A phenylalanine, with leucine and isoleucine nearby and acidic residues to the side, marked the largely helical site on the target, the YjbR protein from Algoriphagus. The binder was a 77-residue minibinder. All structures and binding outcomes here were computed, and none was checked by experiment.

Target sequence: MATLELFRSICMILPRVEEVKHFEIISFRVKKRVFATIDPKQDKASLKFSLEDQTTFGLIDKSMIYPVPNKWGKEGWTTVELKKVNIDLLKELLSTAYQTVITSEQG

Starting binder: MSLKEKIRRQERKVINTKGKIARAERVAAIIKAKIQRKGGATEEELKNLDEALRLIEINKVRLARLEKKLAELKAQQ

Folding the sequences together gives this model.
């Protein structure tokens, strides 16, 4: 089970990551783009993936990793149930979200 | 677009596609390990494993095409 401190430590090792707090939600961003948020009271995180990677990770367990249920899910935002994810998987998920944001900057 | 920019853009596509293969391979391995630990697979697990393996296959084909194009661009330097 991942905790806020573990989640934060994984994110902050990544290059040029900033932590930002919006009320009770903690967000992590690089180049001013959020790639992950955590709601520590709900043991849930939201991570930004490409749609293909969202599908790929969801194949592990749809109750663990699934699209956010609104329009943000269709843009790649993905819910991760932190109680169900081991640390090695969490590291890969966060690294992938970070890379998604750092490489998809065309606007 | 300059040739240098075309090459850089193509290199990013190659790297991204390699990443997709690696992630699908890891997901397939996780599903296989779950099945082995349980001593059997549900229909859904087999379907998901098949899809992960298909994603690996599709992206390997895509990678070959992207690498061929990259080599062609580099030959123009």
């Amino acid at each position: 089970m991942a905790t806020l401190e573990l989640f934060r430590s994984i994110c902050m090792i990544l290059p040029r990551v900033e932590e930002v707090k919006h009320f009770e939600i903690i967000s992590f961003r690089v180049k001013k783009r959020v790639f992950a948020t955590i709601d520590p009271k709900q043991d849930k995180a939201s991570l930004k993936f490409s749609l293909e990677d969202q599908t790929t990770f969801g194949l592990i367990d749809k109750s663990m990793i699934y699209p956010v249920p609104n329009k943000w899910g269709k843009e790649g935002w993905t819910t991760v149930e932190l109680k169900k994810v081991n640390i090695d998987l969490l590291k890969e998920l966060l690294s992938t979200a970070y890379q998604t944001v750092i490489t998809s900057e065309q606007g | 677009m300059s040739l240098k920019e075309k090459i850089r853009r193509q290199e990013r596509k190659v790297i991204n596609t390699k990443g997709k293969i690696a992630r699908a391979e890891r997901v397939a391995a996780i599903i296989k390990a779950k099945i082995q630990r349980k001593g059997g697979a549900t229909e859904e697990e087999l379907k998901n494993l098949d899809e992960a393996l298909r994603l690996i296959e599709i992206n390997k084909v895509r990678l070959a095409r992207l690498e061929k194009k990259l080599a062609e661009l580099k030959a123009q330097q």

In the starting model, the binder's first helix laid V27, I30 and I31 over the target's T56, F57, L59 and I60, while K20, R23 and R26 paired with the target's E52, D53 and E92, respectively. The second helix reached target L59 through N48 and E51, target T56 through L55, and target E52 through N59 and R62. Every mutation below was made in the binder, on the running best.

For the binder carrying K20→L and I30→V, predicted association with the target was on par with the running best. Leucine still lay against target E52 but gave up the lysine's salt bridge to it and the hydrogen bond to target S50. Valine reached target I60 as isoleucine had. Binder L55 and N59 also lost their contacts, so several interactions appeared dispensable in this combination. Neither mutation was kept.

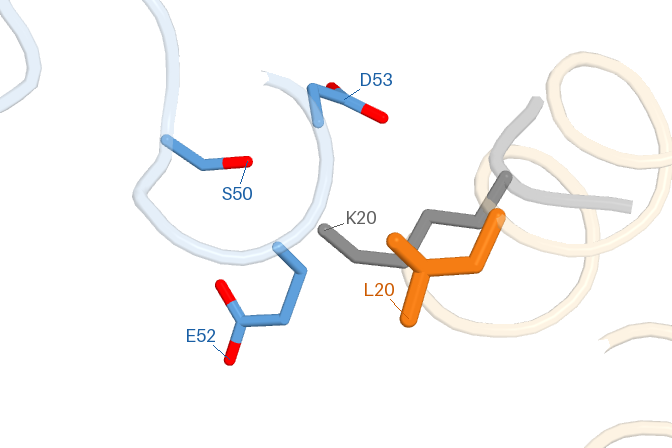
K20→L near target S50, E52 and D53, with the old side chain gray, the new one orange and target residues blue. Only one of the repeated predictions is pictured each time, with dashes for its possible hydrogen bonds; the discussion ignores those that don't recur across predictions.

K20→R with R23→M likely disfavored complex formation, and heavily. R20 formed salt bridges to target E52 and D53, though the hydrogen bond to target S50 was gone. M23 rested against target D53, T56 and F57, without the arginine's salt bridge to D53 or its reach to T96. A positive charge supplied from position 20 seemed a poor substitute for R23, but the pair did not isolate either mutation.

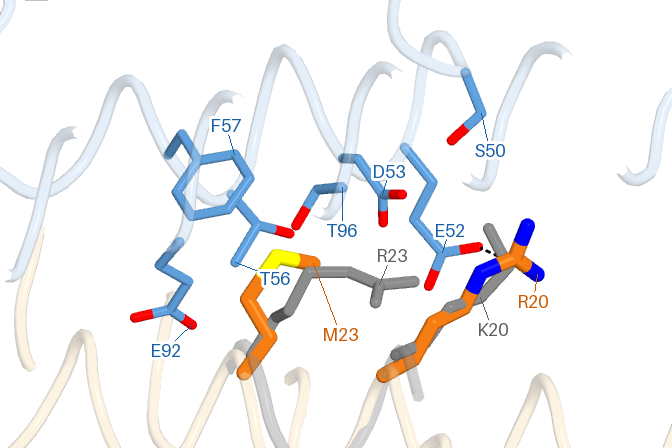
R23→M and K20→R, with target residues including E52, D53, F57 and T96.

The predicted effect of K4→A on binding was neutral. Neither side chain at this early position in the first helix made lasting contact with the target, and the lysine stayed.

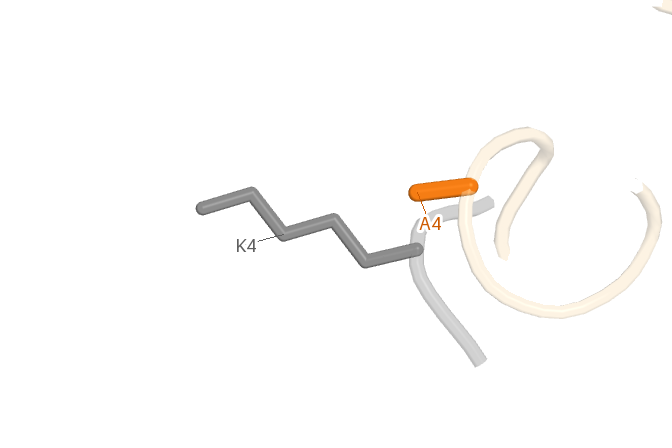
K4→A, with no target residue close enough to be drawn.

For V27→H with I31→A, the computed call was far worse. The variant could not be placed reliably on the target. V27 had nestled against target T56, F57 and I60, and I31 had covered target L59. A bulkier, polar histidine may have fitted that nonpolar patch badly, and alanine may have been too short to cover the leucine. Either could have been responsible.

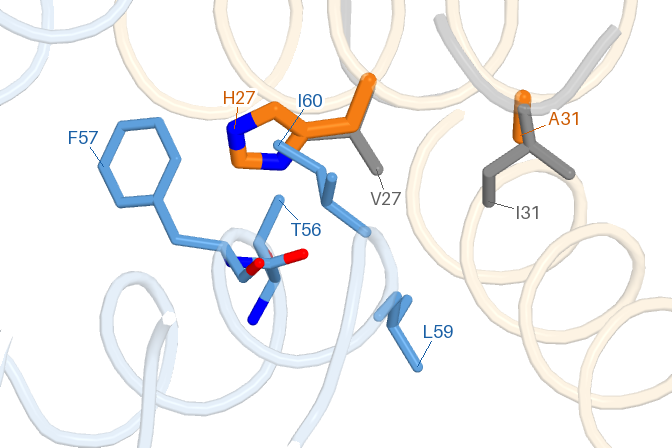
V27→H and I31→A laid onto the earlier design's pose, with target T56, F57, L59 and I60.

Under L55→I, modelled binding to the target was better. Leucine had pressed against target T56, whereas isoleucine only grazed target E52, T55, T56 and L59. These lighter contacts did not explain the gain, although the branched side chain may have let the second helix settle more comfortably. This mutant became the running best.

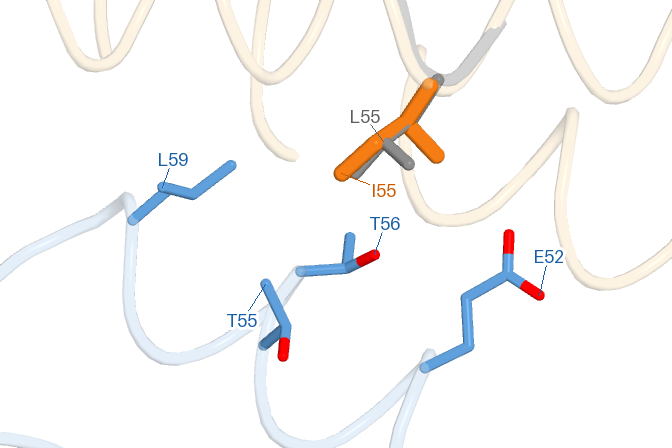
L55→I beside target E52, T55, T56 and L59.

The A52→E variant's predicted affinity sank far below the running best. Binder A52, in the second helix, had just brushed target L59, and with glutamate there no dependable binding arrangement emerged. The position probably had little room for a longer, charged side chain so close to a nonpolar one.

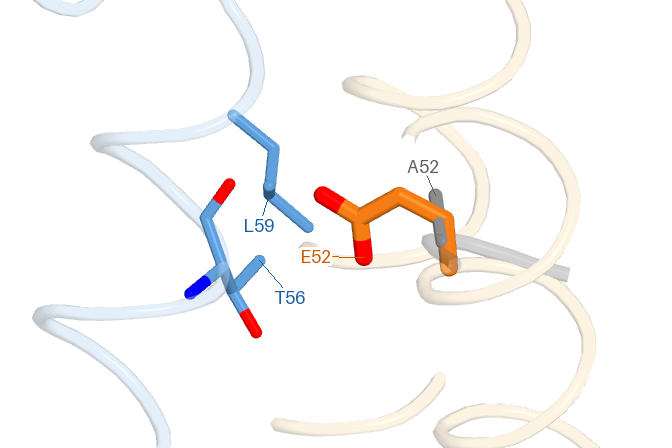
A52→E near target T56 and L59.

For the binder carrying A52→G, predicted association was level with the running best. Glycine skimmed target L59 much as alanine had. Taken with the glutamate result, this suggested that the methyl group added little and that the position mainly needed to stay small. Alanine was retained.

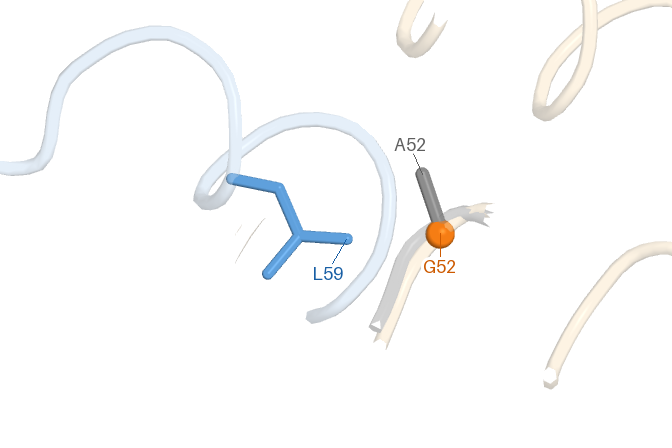
A52→G next to target L59.

R23→E likely disfavored complex formation. The glutamate lay against target D53, T56 and F57, but it replaced the salt bridge to D53 with a close approach of two negative charges and did not reach target T96. On the second helix, binder N59 and R62 both lost their bonds to target E52. The cost plausibly came from losing the arginine's charge pairing and reach, with effects that spread across the interface.

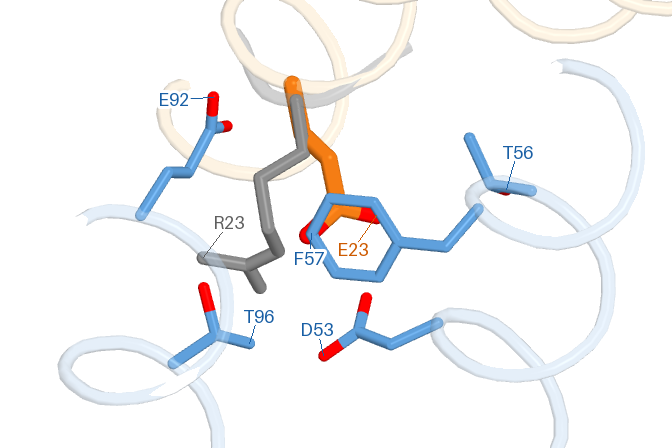
R23→E with target D53, T56, F57, E92 and T96.

The predicted effect of I31→K on binding was strongly unfavorable. Isoleucine had covered the side chain of target L59, while lysine instead hydrogen-bonded to the backbone of target L59 and I60. Binder V27 lost touch with target F57, and binder N48 lost its own hydrogen bond to the L59 backbone. The new polar bonds apparently could not make up for the disturbed nonpolar contacts.

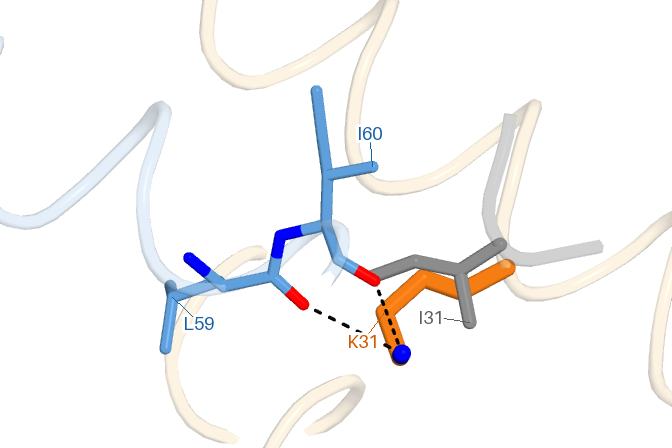
I31→K beside target L59 and I60.

For E51→A, the computed call was no difference. Alanine sat against target L59 as glutamate had, suggesting that the part of the side chain nearest the backbone sufficed and the carboxylate contributed little. The mutation was not carried forward.

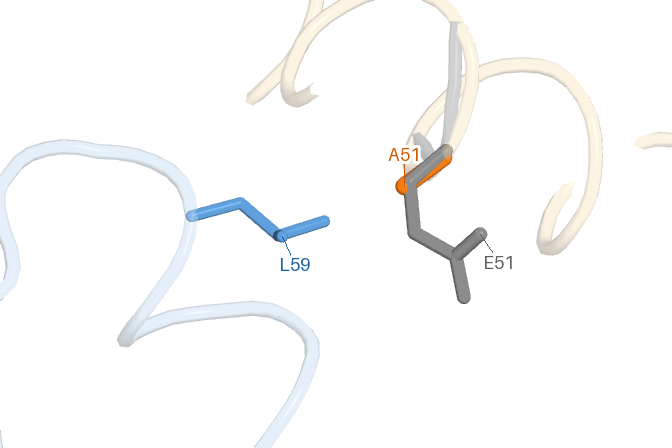
E51→A next to target L59.

Under E51→L together with I55→Q, modelled binding was worse. L51 kept the contact with target L59. Q55 still grazed target E52 and T56 but no longer met T55 or L59. Since position 51 had tolerated alanine, the glutamine was a reasonable suspect, though a poor fit of the leucine could not be excluded.

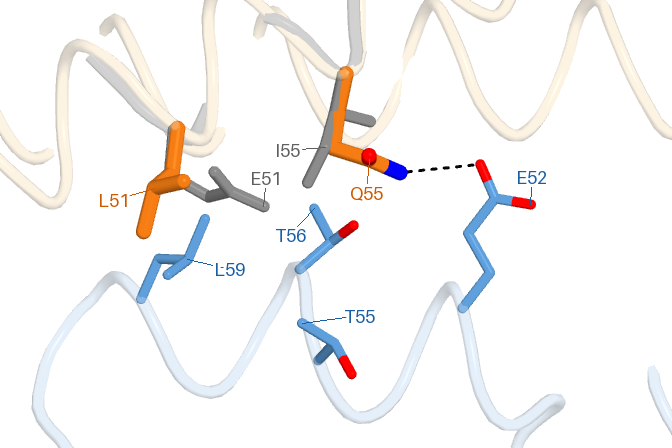
I55→Q and E51→L with target E52, T55, T56 and L59.

The I55→K variant's predicted affinity stayed level with the running best. Lysine laid its chain along target T55, T56 and L59 and hydrogen-bonded to T55, a fuller engagement than isoleucine's that brought no gain. The position could thus accept a charged residue, and the extent of contact was a poor guide to the outcome. Isoleucine remained.

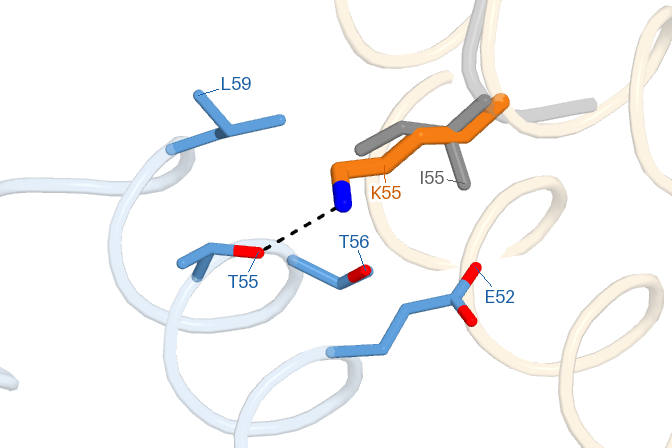
I55→K with target E52, T55, T56 and L59.

For the binder carrying K20→Y and E51→M, predicted association was favored over the running best. Tyrosine gave up the lysine's salt bridge to target E52 and spread against target S50, E52 and D53. Methionine kept the contact with target L59. A broad ring covering the acidic edge may have helped, as may an uncharged chain beside the leucine, but neither was tested alone. Both mutations joined I55 in the new running best.

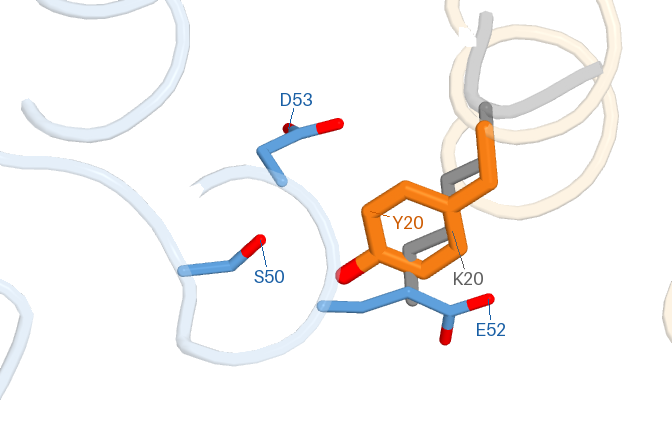
K20→Y near target S50, E52 and D53.

R62→P likely disfavored complex formation. The arginine's salt bridge to target E52 disappeared, and proline made no persistent contact. Binder N59 lost its hydrogen bond to target E52, while Y20 traded its contact with target S50 for a hydrogen bond to target T56. Proline lacks the backbone NH that a helix uses for hydrogen bonding, so distortion of the second helix may have mattered as much as the missing charge.

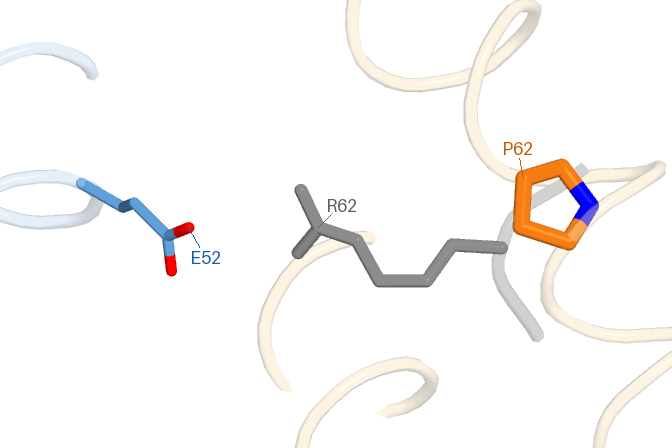
R62→P near target E52.

The predicted effect of I30→K on binding was sharply unfavorable. Isoleucine had rested on target I60, and lysine left it for target L89. Binder Y20 lost target S50 and gained hydrogen bonds to target T56 and the E52 backbone, while binder N59 lost its bond to target E52. Valine had preserved the I60 contact in a mutant with no predicted cost, so this position appeared to need nonpolar cover for I60.

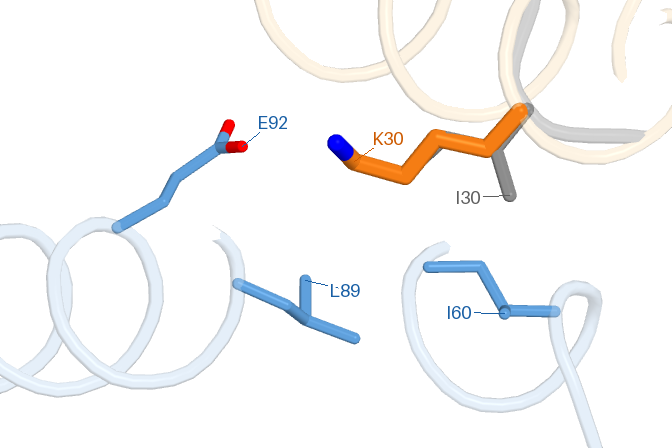
I30→K with target I60, L89 and E92.

For K4→A with N59→D, the computed call was no difference. Position 4 again stayed clear of the target. Aspartate replaced the asparagine's hydrogen bond to target E52 with a nearby like charge, yet no penalty showed. That bond therefore seemed minor, and its loss in other mutants was probably a symptom more than a cause. Neither mutation was kept.

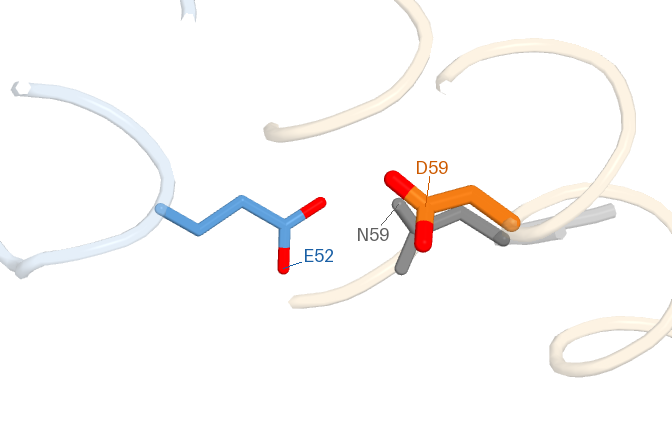
N59→D near target E52.

Under R23→N, modelled binding was much worse. Asparagine hydrogen-bonded to target D53 and touched F57, but the salt bridge and the contact with target T96 were lost. The binder shifted on the target, and its N59 and R62 let go of target E52. With neutral and acidic replacements both faring badly, repulsion alone was an unlikely explanation. Arginine's length and positive charge together probably held the binder in register.

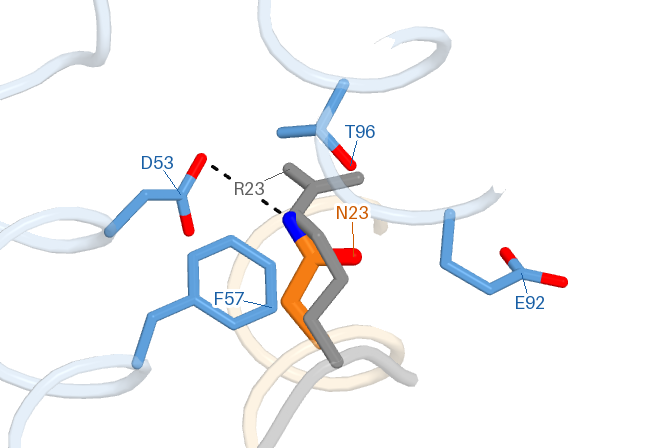
R23→N with target D53, F57, E92 and T96.

The K47→R variant's predicted affinity stayed level with the running best. Neither basic residue at this position in the second helix engaged the target consistently, and lysine was left in place.

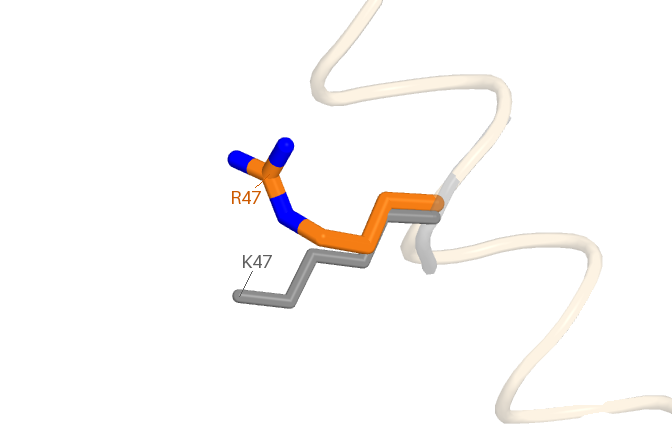
K47→R, with no target residue near enough to be drawn.

The best design overall carried K20→Y, E51→M and L55→I. It was predicted to bind far better than the starting design, and its interface was modelled with confidence.

Final binder: MSLKEKIRRQERKVINTKGYIARAERVAAIIKAKIQRKGGATEEELKNLDMALRIIEINKVRLARLEKKLAELKAQQ

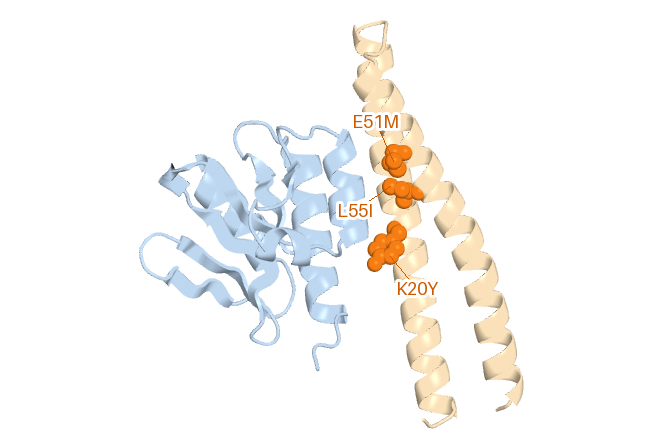
The final complex, with the target pale blue, the binder pale orange and the side chains that differ from the start shown as orange spheres.

The predictions favored a binder that covered the target's F57, L59 and I60 with nonpolar side chains from its first helix: valine at 27, isoleucine or perhaps valine at 30, and isoleucine at 31. They also favored arginine at binder position 23, long enough to lie across target F57 and T96 while pairing with D53. Around this core, binder R62 paired with target E52, R26 paired with target E92, and N48 bonded to the backbone of target L59, although the last two were never varied.

At the margins, the predictions favored a small residue at binder position 52, isoleucine or lysine at 55, and tyrosine at 20 in combination with methionine at 51. Binder positions 4, 47 and 59 tolerated the substitutions tried. The changes to avoid were lysine at 30 or 31, histidine at 27 combined with alanine at 31, glutamate at 52, leucine at 51 combined with glutamine at 55, proline at 62, and giving up the arginine at 23.